The target was the sulfurtransferase TusD from Gammaproteobacteria: MRFAIVVTGPAYGTQQASSAFQFAQALIAEGHELSSVFFYREGVYNANQLTSPASDEFDLVRGWQQLNAQHGVALNICVAAALRRGIVDETEAGRLGLASSNLQSGFTLSGLGALAEASLTCDRVVQF

The starting design was a minibinder of 63 residues: SARIIELLARIDDSLDNPGPSPAAAVRRFQRDFEEFVQVARDQGVSDRLSLVIAFLRELIARN

Predicted starting complex, target first:
């Protein structure tokens, strides 16, 4: 089956994102297709490259990056939710006059159109 | 549907580039959102788009 995932919780502080990541790994291992993950609300913090967890914690930000790199999973960050939470790519940093950008490689700023396309084309959409 | 995707592109653009008149951008956003909901109903895909609709309502409520 073809899946999309929606993540609304941050990388740390709740289990929403870690549960979503475990679900993503499990569905891929079972031979399903994960087309995309859409990050909304506090979920945009999963794409903050400045996140530096303790050495004995799972590095969830880089975990997502590896899913993109190894399986081609699109990692779509709601641009409106990201900008208001201080997550920016180089394009938005330049447009906003910011000194630097902090979007982790493998993630893409996107709009709700990406979620709509996933919702219309996937067999299942699962929210965490 | 091409119409649904077109309306979402306009809505996304209004969110990203509100222009010099915030009040005009909000009115354009609300109008396009209302049309999006109606088109989704007419095409029988409202249930599939329920998360998109909920998130758009949330964004409109903040403006």
């Amino acid at each position: 089956m073809r899946f999309a995932i929606v993540v609304t919780g941050p990388a740390y502080g709740t289990q929403q994102a870690s549960s979503a990541f475990q679900f993503a790994q499990a569905l891929i291992a079972e031979g399903h297709e994960l087309s995309s993950v859409f990050f909304y609300r506090e979920g945009v913090y999963n794409a903050n490259q400045l996140t530096s967890p303790a050495s004995d914690e799972f590095d969830l930000v880089r975990g997502w990056q590896q899913l993109n790199a190894q399986h081609g999973v699109a990692l779509n960050i709601c641009v409106a939710a990201a900008l208001r939470r201080g997550i920016v790519d180089e394009t938005e940093a330049g447009r906003l006059g910011l000194a630097s950008s902090n979007l982790q490689s493998g993630f893409t700023l996107s709009g709700l159109g990406a979620l709509a396309e996933a919702s219309l084309t996937c067999d299942r959409v699962v929210q965490f | 549907s091409a119409r649904i995707i077109e309306l979402l592109a306009r809505i996304d653009d209004s969110l990203d580039n509100p222009g010099p008149s915030p009040a005009a951008a909000v009115r354009r956003f609300q109008r396009d959102f209302e049309e999006f909901v109606q088109v989704a109903r007419d095409q029988g895909v409202s249930d599939r788009l329920s998360l998109v609709i909920a998130f758009l309502r949330e964004l409109i409520a903040r403006n």

The site on TusD centered on a helix carrying Leu112, Gly113, Leu115, Ala116, Glu117 and Leu120. Nearby strands contributed Val6, Tyr40, Val125 and Gln127, a loop supplied Arg41, and another helical stretch presented Val79, Ala80, Leu83 and Arg84. The binder faced this surface with its first and third helices.

Each trial made one swap in the working design, the best variant up to that point. All structures and binding effects described here were computed, and none was measured.

## Trial 1: R62S

For R62S, the predicted binding verdict was neutral. Arg62, in the binder's terminal loop, had rested against target Arg84, close to the positive charges of both Arg84 and Arg85. Serine replaced this pairing of like charges with a hydrogen bond to Arg84, but brought no clear benefit and was not kept.

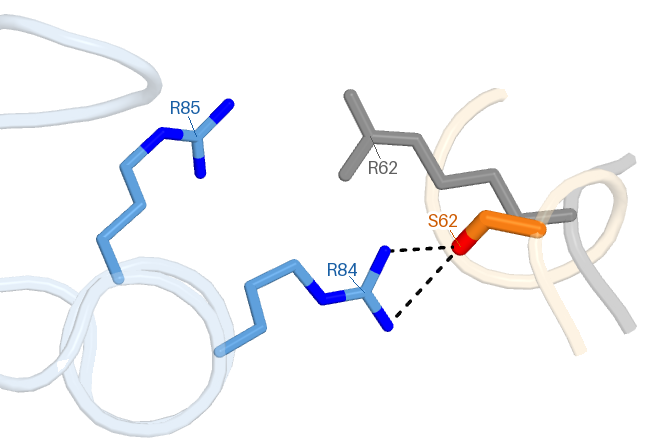
The R62S swap, with the old side chain in gray, the new one in orange, and target Arg84 and Arg85 in blue. The close-ups each come from a single predicted structure, whose polar contacts are dashed; the text counts only contacts that most of the models share.

## Trial 2: R48A

The R48A swap was predicted to leave the binder far less able to bind TusD. From helix 3, Arg48 had hydrogen-bonded to the backbone of target Ser119, Leu120 and Cys122 while lying against Leu120. Alanine's side chain can make no such bonds, and the variant could not be placed reliably on the target. Arg48, apparently an anchor, stayed.

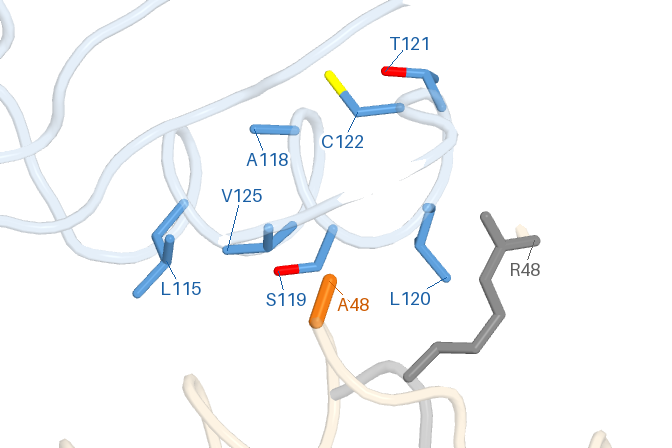
R48A laid onto the earlier design's pose, near target Ser119, Leu120 and Cys122.

## Trial 3: R62I

The R62I variant was expected to bind about as well as the working design. Isoleucine preserved the contact with target Arg84 without carrying a charge. As with serine, removing the charge made little difference, suggesting that repulsion here cost little. Arginine was retained.

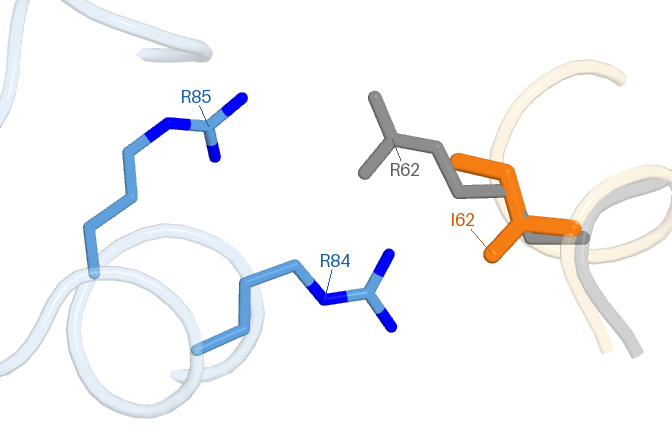
R62I beside target Arg84 and Arg85.

## Trial 4: L51Q

For L51Q, the computed binding verdict was strongly unfavorable. Leu51, on binder helix 3, had leaned against target Gln127, whereas the glutamine variant had no dependable bound position. A polar amide was probably a poor substitute for a hydrophobic side chain here, and the swap was dropped.

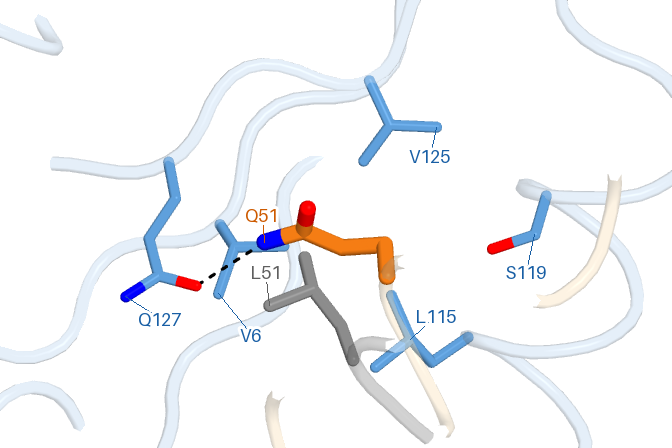
L51Q among target Val6, Leu115, Val125 and Gln127.

## Trial 5: L51I

The L51I swap was modelled as leaving the binder less able to bind. Contact at this position moved from target Gln127 to Val125. Binder Phe55 and Glu58 lost their hydrogen bonds to target Tyr40, Phe55 parted from target Leu112, and binder Arg62 approached the like charge of target Arg41. Hydrophobicity alone seemed insufficient, perhaps because isoleucine branches closer to the backbone and shifted the helix. Leucine stayed.

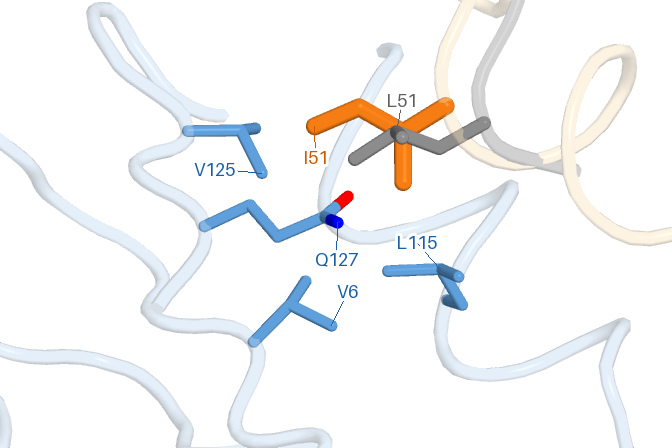
L51I with target Val6, Leu115, Val125 and Gln127.

## Trial 6: R62P

The R62P variant was predicted to bind less avidly than the working design. Proline gave up the contact with target Arg84 and found no lasting replacement. Since serine and isoleucine had been tolerated, its restriction of the backbone was a plausible cause. The swap was set aside.

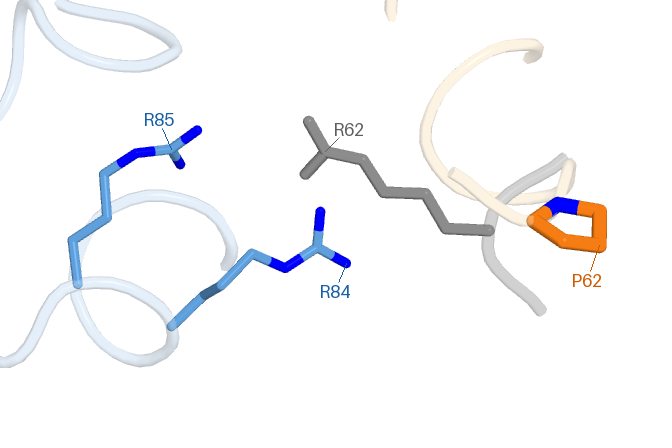
R62P near target Arg84 and Arg85.

## Trial 7: I5F

For I5F, the predicted binding verdict was favorable. On binder helix 1, Ile5 had contacted only target Glu117, while phenylalanine also reached Ala116 and Leu120. Covering more of this nonpolar surface apparently outweighed the loss of a hydrogen bond from binder Asp12 to the backbone of target Leu112. The variant became the working design.

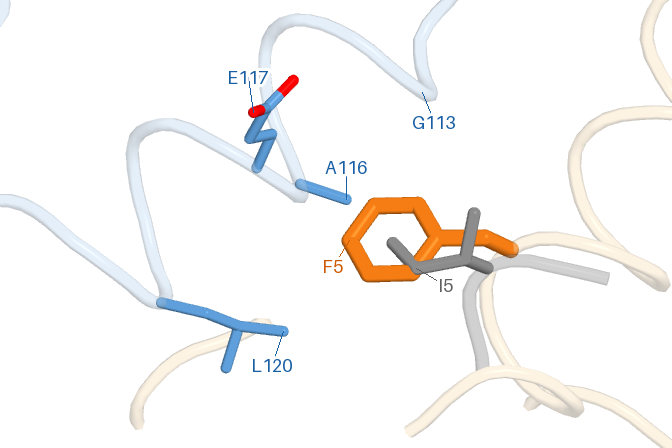
I5F against target Gly113, Ala116, Glu117 and Leu120.

## Trial 8: E58Q

The E58Q swap was expected to leave the binder much less able to bind. Glu58, on helix 3, had formed a salt bridge with target Arg41 and a hydrogen bond with Tyr40; glutamine managed only a hydrogen bond to Arg41. Although helix 1 gained some contact, binder Phe55 lost its backbone bond with target Tyr40, and binder Leu59 left target Ala80. The negative charge appeared important, and glutamate was retained.

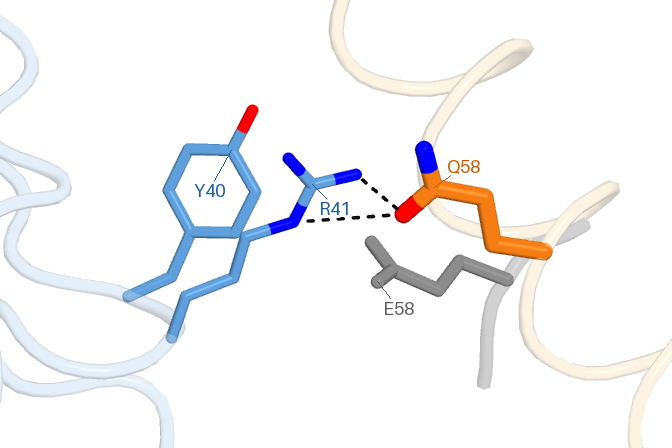
E58Q beside target Tyr40 and Arg41.

## Trial 9: F5L

The F5L variant was computed to bind less avidly than the working design. Where the ring had covered target Ala116, Glu117 and Leu120, leucine merely grazed Gly113 and Glu117. Like the original isoleucine, it seemed too small to span the patch, so Phe5 stayed.

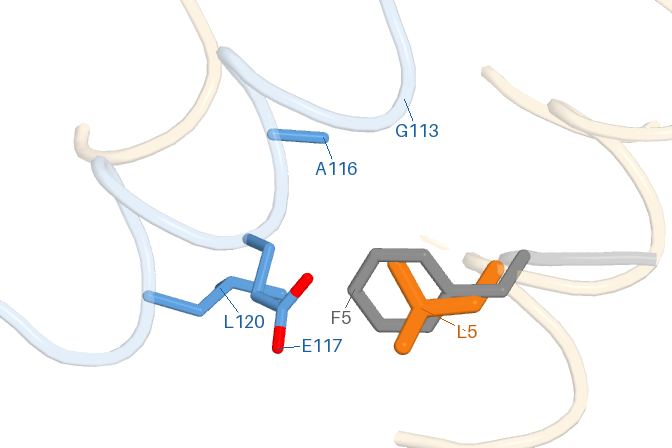
F5L with target Gly113, Ala116, Glu117 and Leu120.

## Trial 10: L49F

For L49F, the modelled binding verdict was strongly unfavorable. Leu49, on binder helix 3, had fitted against target Ala116 and Leu120, but with phenylalanine no trustworthy arrangement of the complex emerged. The ring may have overcrowded a patch already shared with binder Phe5. The swap was discarded.

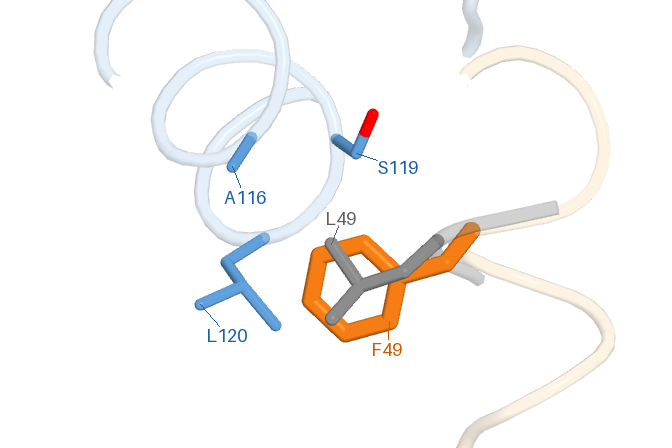
L49F near target Ala116, Ser119 and Leu120.

## Trial 11: N63I

The N63I swap was predicted to leave the binder about as able to bind as before. Asn63, its last residue, had only brushed target Arg84, and isoleucine made no persistent contact. The chain end seemed to contribute little, and asparagine remained.

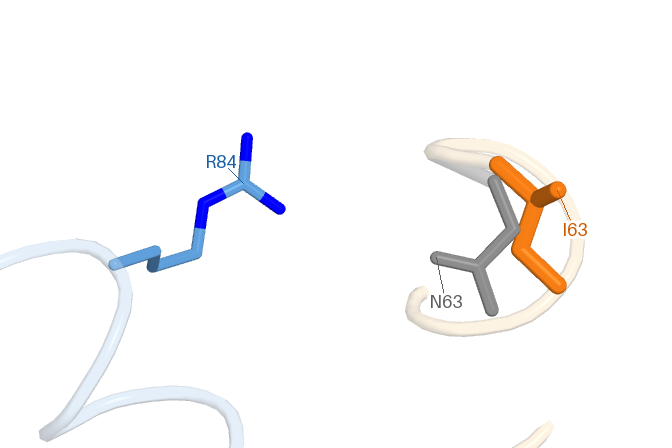
N63I near target Arg84.

## Trial 12: L8H

The L8H variant was expected to bind far less avidly than the working design. Leu8, on binder helix 1, had lain over target Gly113. Histidine touched both Leu112 and Gly113 and hydrogen-bonded to their backbone, so the contacts alone did not explain the loss. Burying a polar ring may have cost more than those bonds repaid. Leucine was kept.

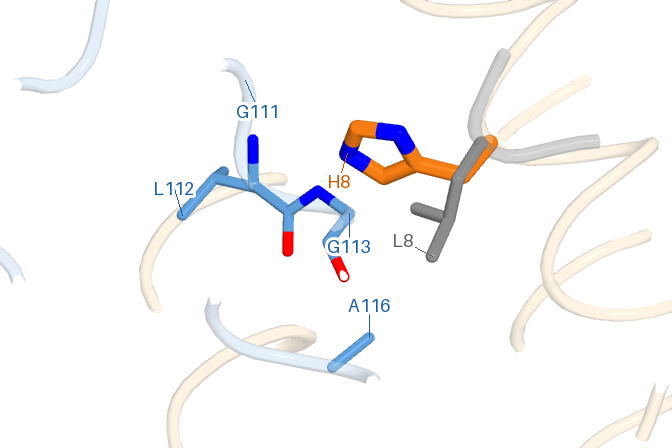
L8H with target Gly111, Leu112, Gly113 and Ala116.

## Trial 13: L51Q

For L51Q, now made alongside Phe5, the predicted binding verdict was again strongly unfavorable. Leucine had sat loosely among target Val6, Leu115, Val125 and Gln127. Glutamine hydrogen-bonded to the Val125 backbone, and binder Asp12 regained its bond to target Leu112. However, target Tyr40 lost its hydrogen bond with binder Phe55 and its packing with Glu58, and binder Leu59 left target Ala80. Accommodating the amide may have displaced helix 3, and the swap was dropped.

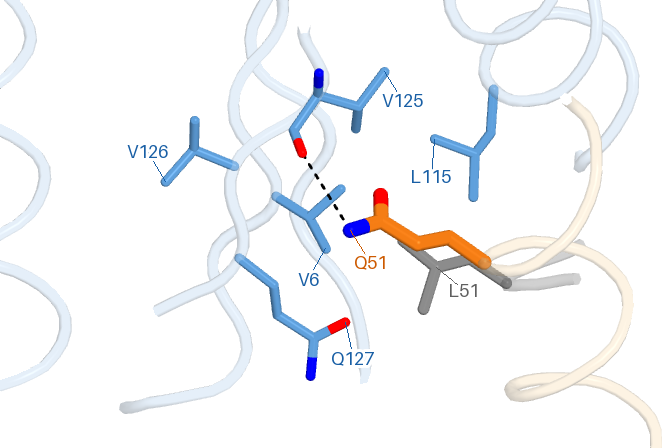
L51Q beside target Val6, Leu115, Val125 and Gln127.

## Trial 14: F55A

The F55A swap was computed to leave the binder less able to bind. From helix 3, Phe55 had nestled among target Val6, Tyr40, Leu112 and Leu115. Alanine reached only Tyr40 and Leu112 and lacked the backbone bond with Tyr40, while binder Arg48 lost its bond to target Leu120. Removing the ring presumably left a hydrophobic hollow underfilled, and Phe55 stayed.

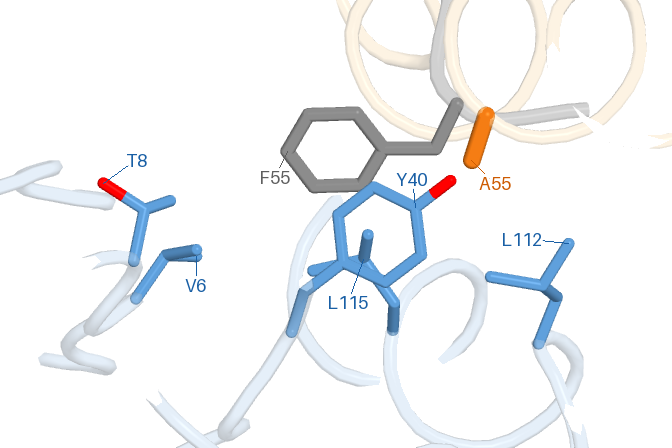
F55A among target Val6, Tyr40, Leu112 and Leu115.

## Trial 15: D16V

The D16V variant was predicted to bind more avidly than the working design. Asp16, on binder helix 1, had scarcely reached target Val79 and Arg95. Valine settled against Val79, and its backbone hydrogen-bonded to Arg95. Binder Leu15 also met target Ala80, and binder Asp12 recovered its bond to target Leu112. A nonpolar side chain probably suited this patch better than a carboxylate, and the swap was carried forward.

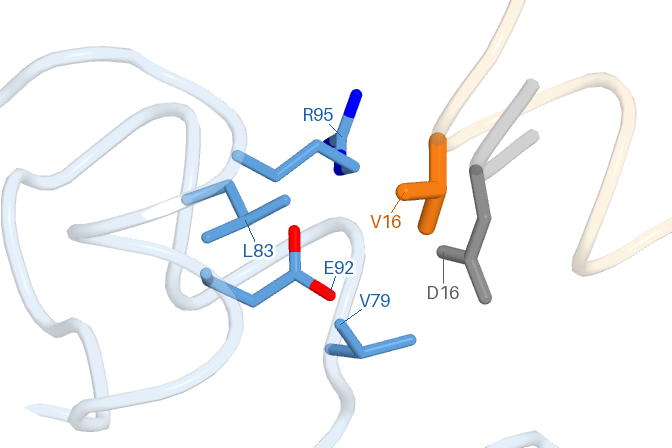
D16V with target Val79, Leu83, Glu92 and Arg95.

## Trial 16: E58D

For E58D, the computed binding verdict was neutral. Though shorter, aspartate preserved the salt bridge to target Arg41 and both the hydrogen bond and packing with Tyr40. Together with E58Q, this suggested that charge mattered more than length. The working design kept glutamate.

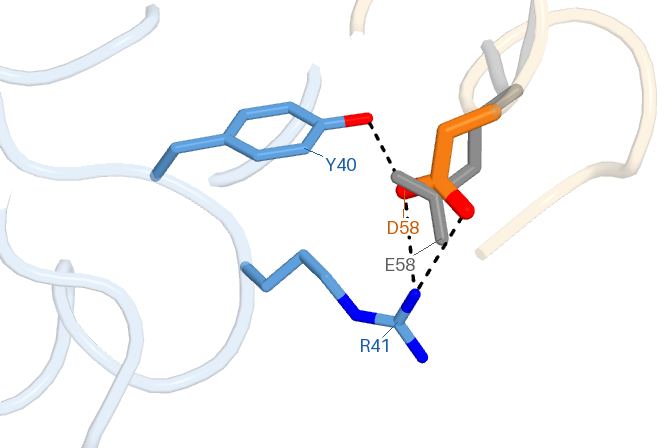
E58D beside target Tyr40 and Arg41.

## Trial 17: L56A

The L56A swap was expected to leave the binder better able to bind. Leu56, on helix 3, had pressed against target Leu112, which alanine hardly reached. Binder Leu8 gained contact with Leu112 as binder Phe55 lost it. These exchanges did not clearly explain the gain, although the smaller residue may have eased crowding. Ala56 joined the working design.

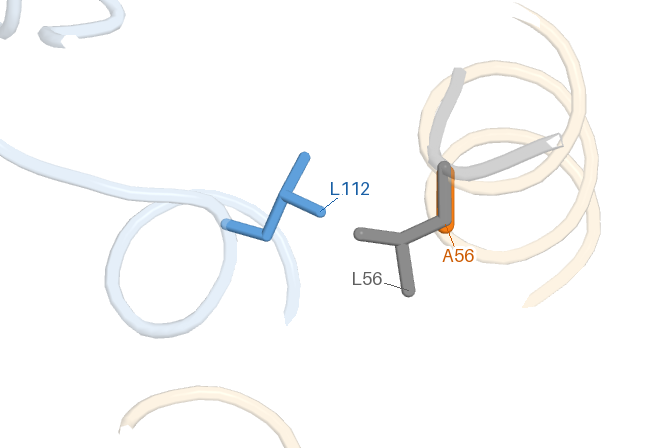
L56A next to target Leu112.

## Trial 18: F29A

The F29A variant was modelled as binding more avidly than the working design. Neither residue at this position on binder helix 2 made lasting contact with TusD. Elsewhere, binder Arg62 traded its close, like-charged contact with target Arg84 for a hydrogen bond through its own backbone, and the bond from binder Val16 to target Arg95 showed up anew. The benefit was presumably indirect, perhaps from a change in how the binder's helices sat together. The swap was kept.

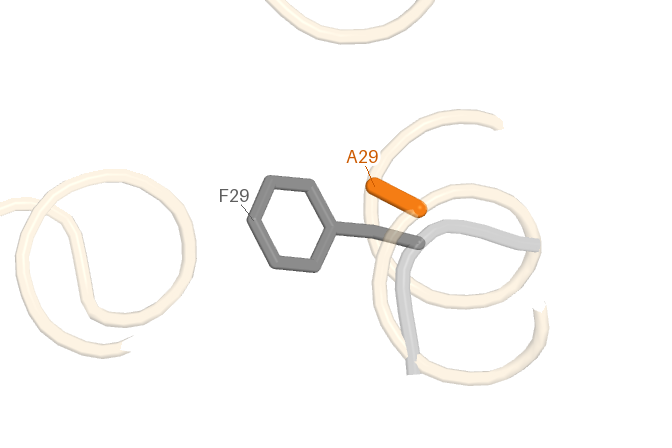
F29A, with no target residue close enough to be drawn.

## Trial 19: R62N

For R62N, the predicted binding verdict was neutral. Asparagine only skimmed target Arg84, and the backbone hydrogen bond disappeared with no evident penalty. That bond therefore seemed to add little, and the working design was unchanged.

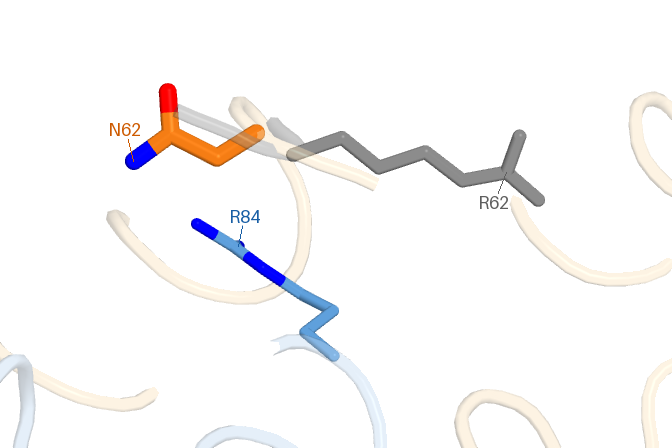
R62N near target Arg84.

## The resulting design

The best design combined I5F+D16V+F29A+L56A: SARIFELLARIDDSLVNPGPSPAAAVRRAQRDFEEFVQVARDQGVSDRLSLVIAFARELIARN

It was predicted to bind far better than the starting design, and its interface was modelled with confidence.

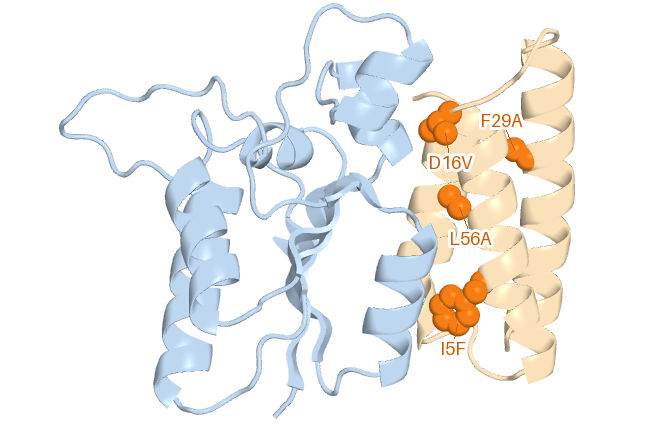
The whole final complex, with the target in pale blue, the binder in pale orange, and side chains that differ from the start as orange spheres.

## What TusD asked of a binder

The predictions favored a hydrophobic face on binder helix 3, held between two charged anchors. Arginine at position 48 bonded to the target backbone around Leu120, and an acid at 58, either glutamate or aspartate, engaged target Arg41 and Tyr40. Between them, the preferred residues were leucine at 49 and 51 and phenylalanine at 55. Binder Val52 and Leu59 completed this face but were never varied.

On helix 1, the predictions favored phenylalanine at 5 to reach along the target helix, leucine at 8 over target Gly113, and valine at 16 against target Val79. Alanine did better than the larger original residue at binder position 56 and, away from the interface, at 29. Positions 62 and 63 offered little to gain.

The changes to avoid were truncating Arg48 or Phe55, neutralizing position 58, putting polar side chains at 8 or 51, and using isoleucine at 51, a bulky ring at 49 or proline at 62. In these models, new hydrogen bonds did not make up for the loss of a well-placed leucine.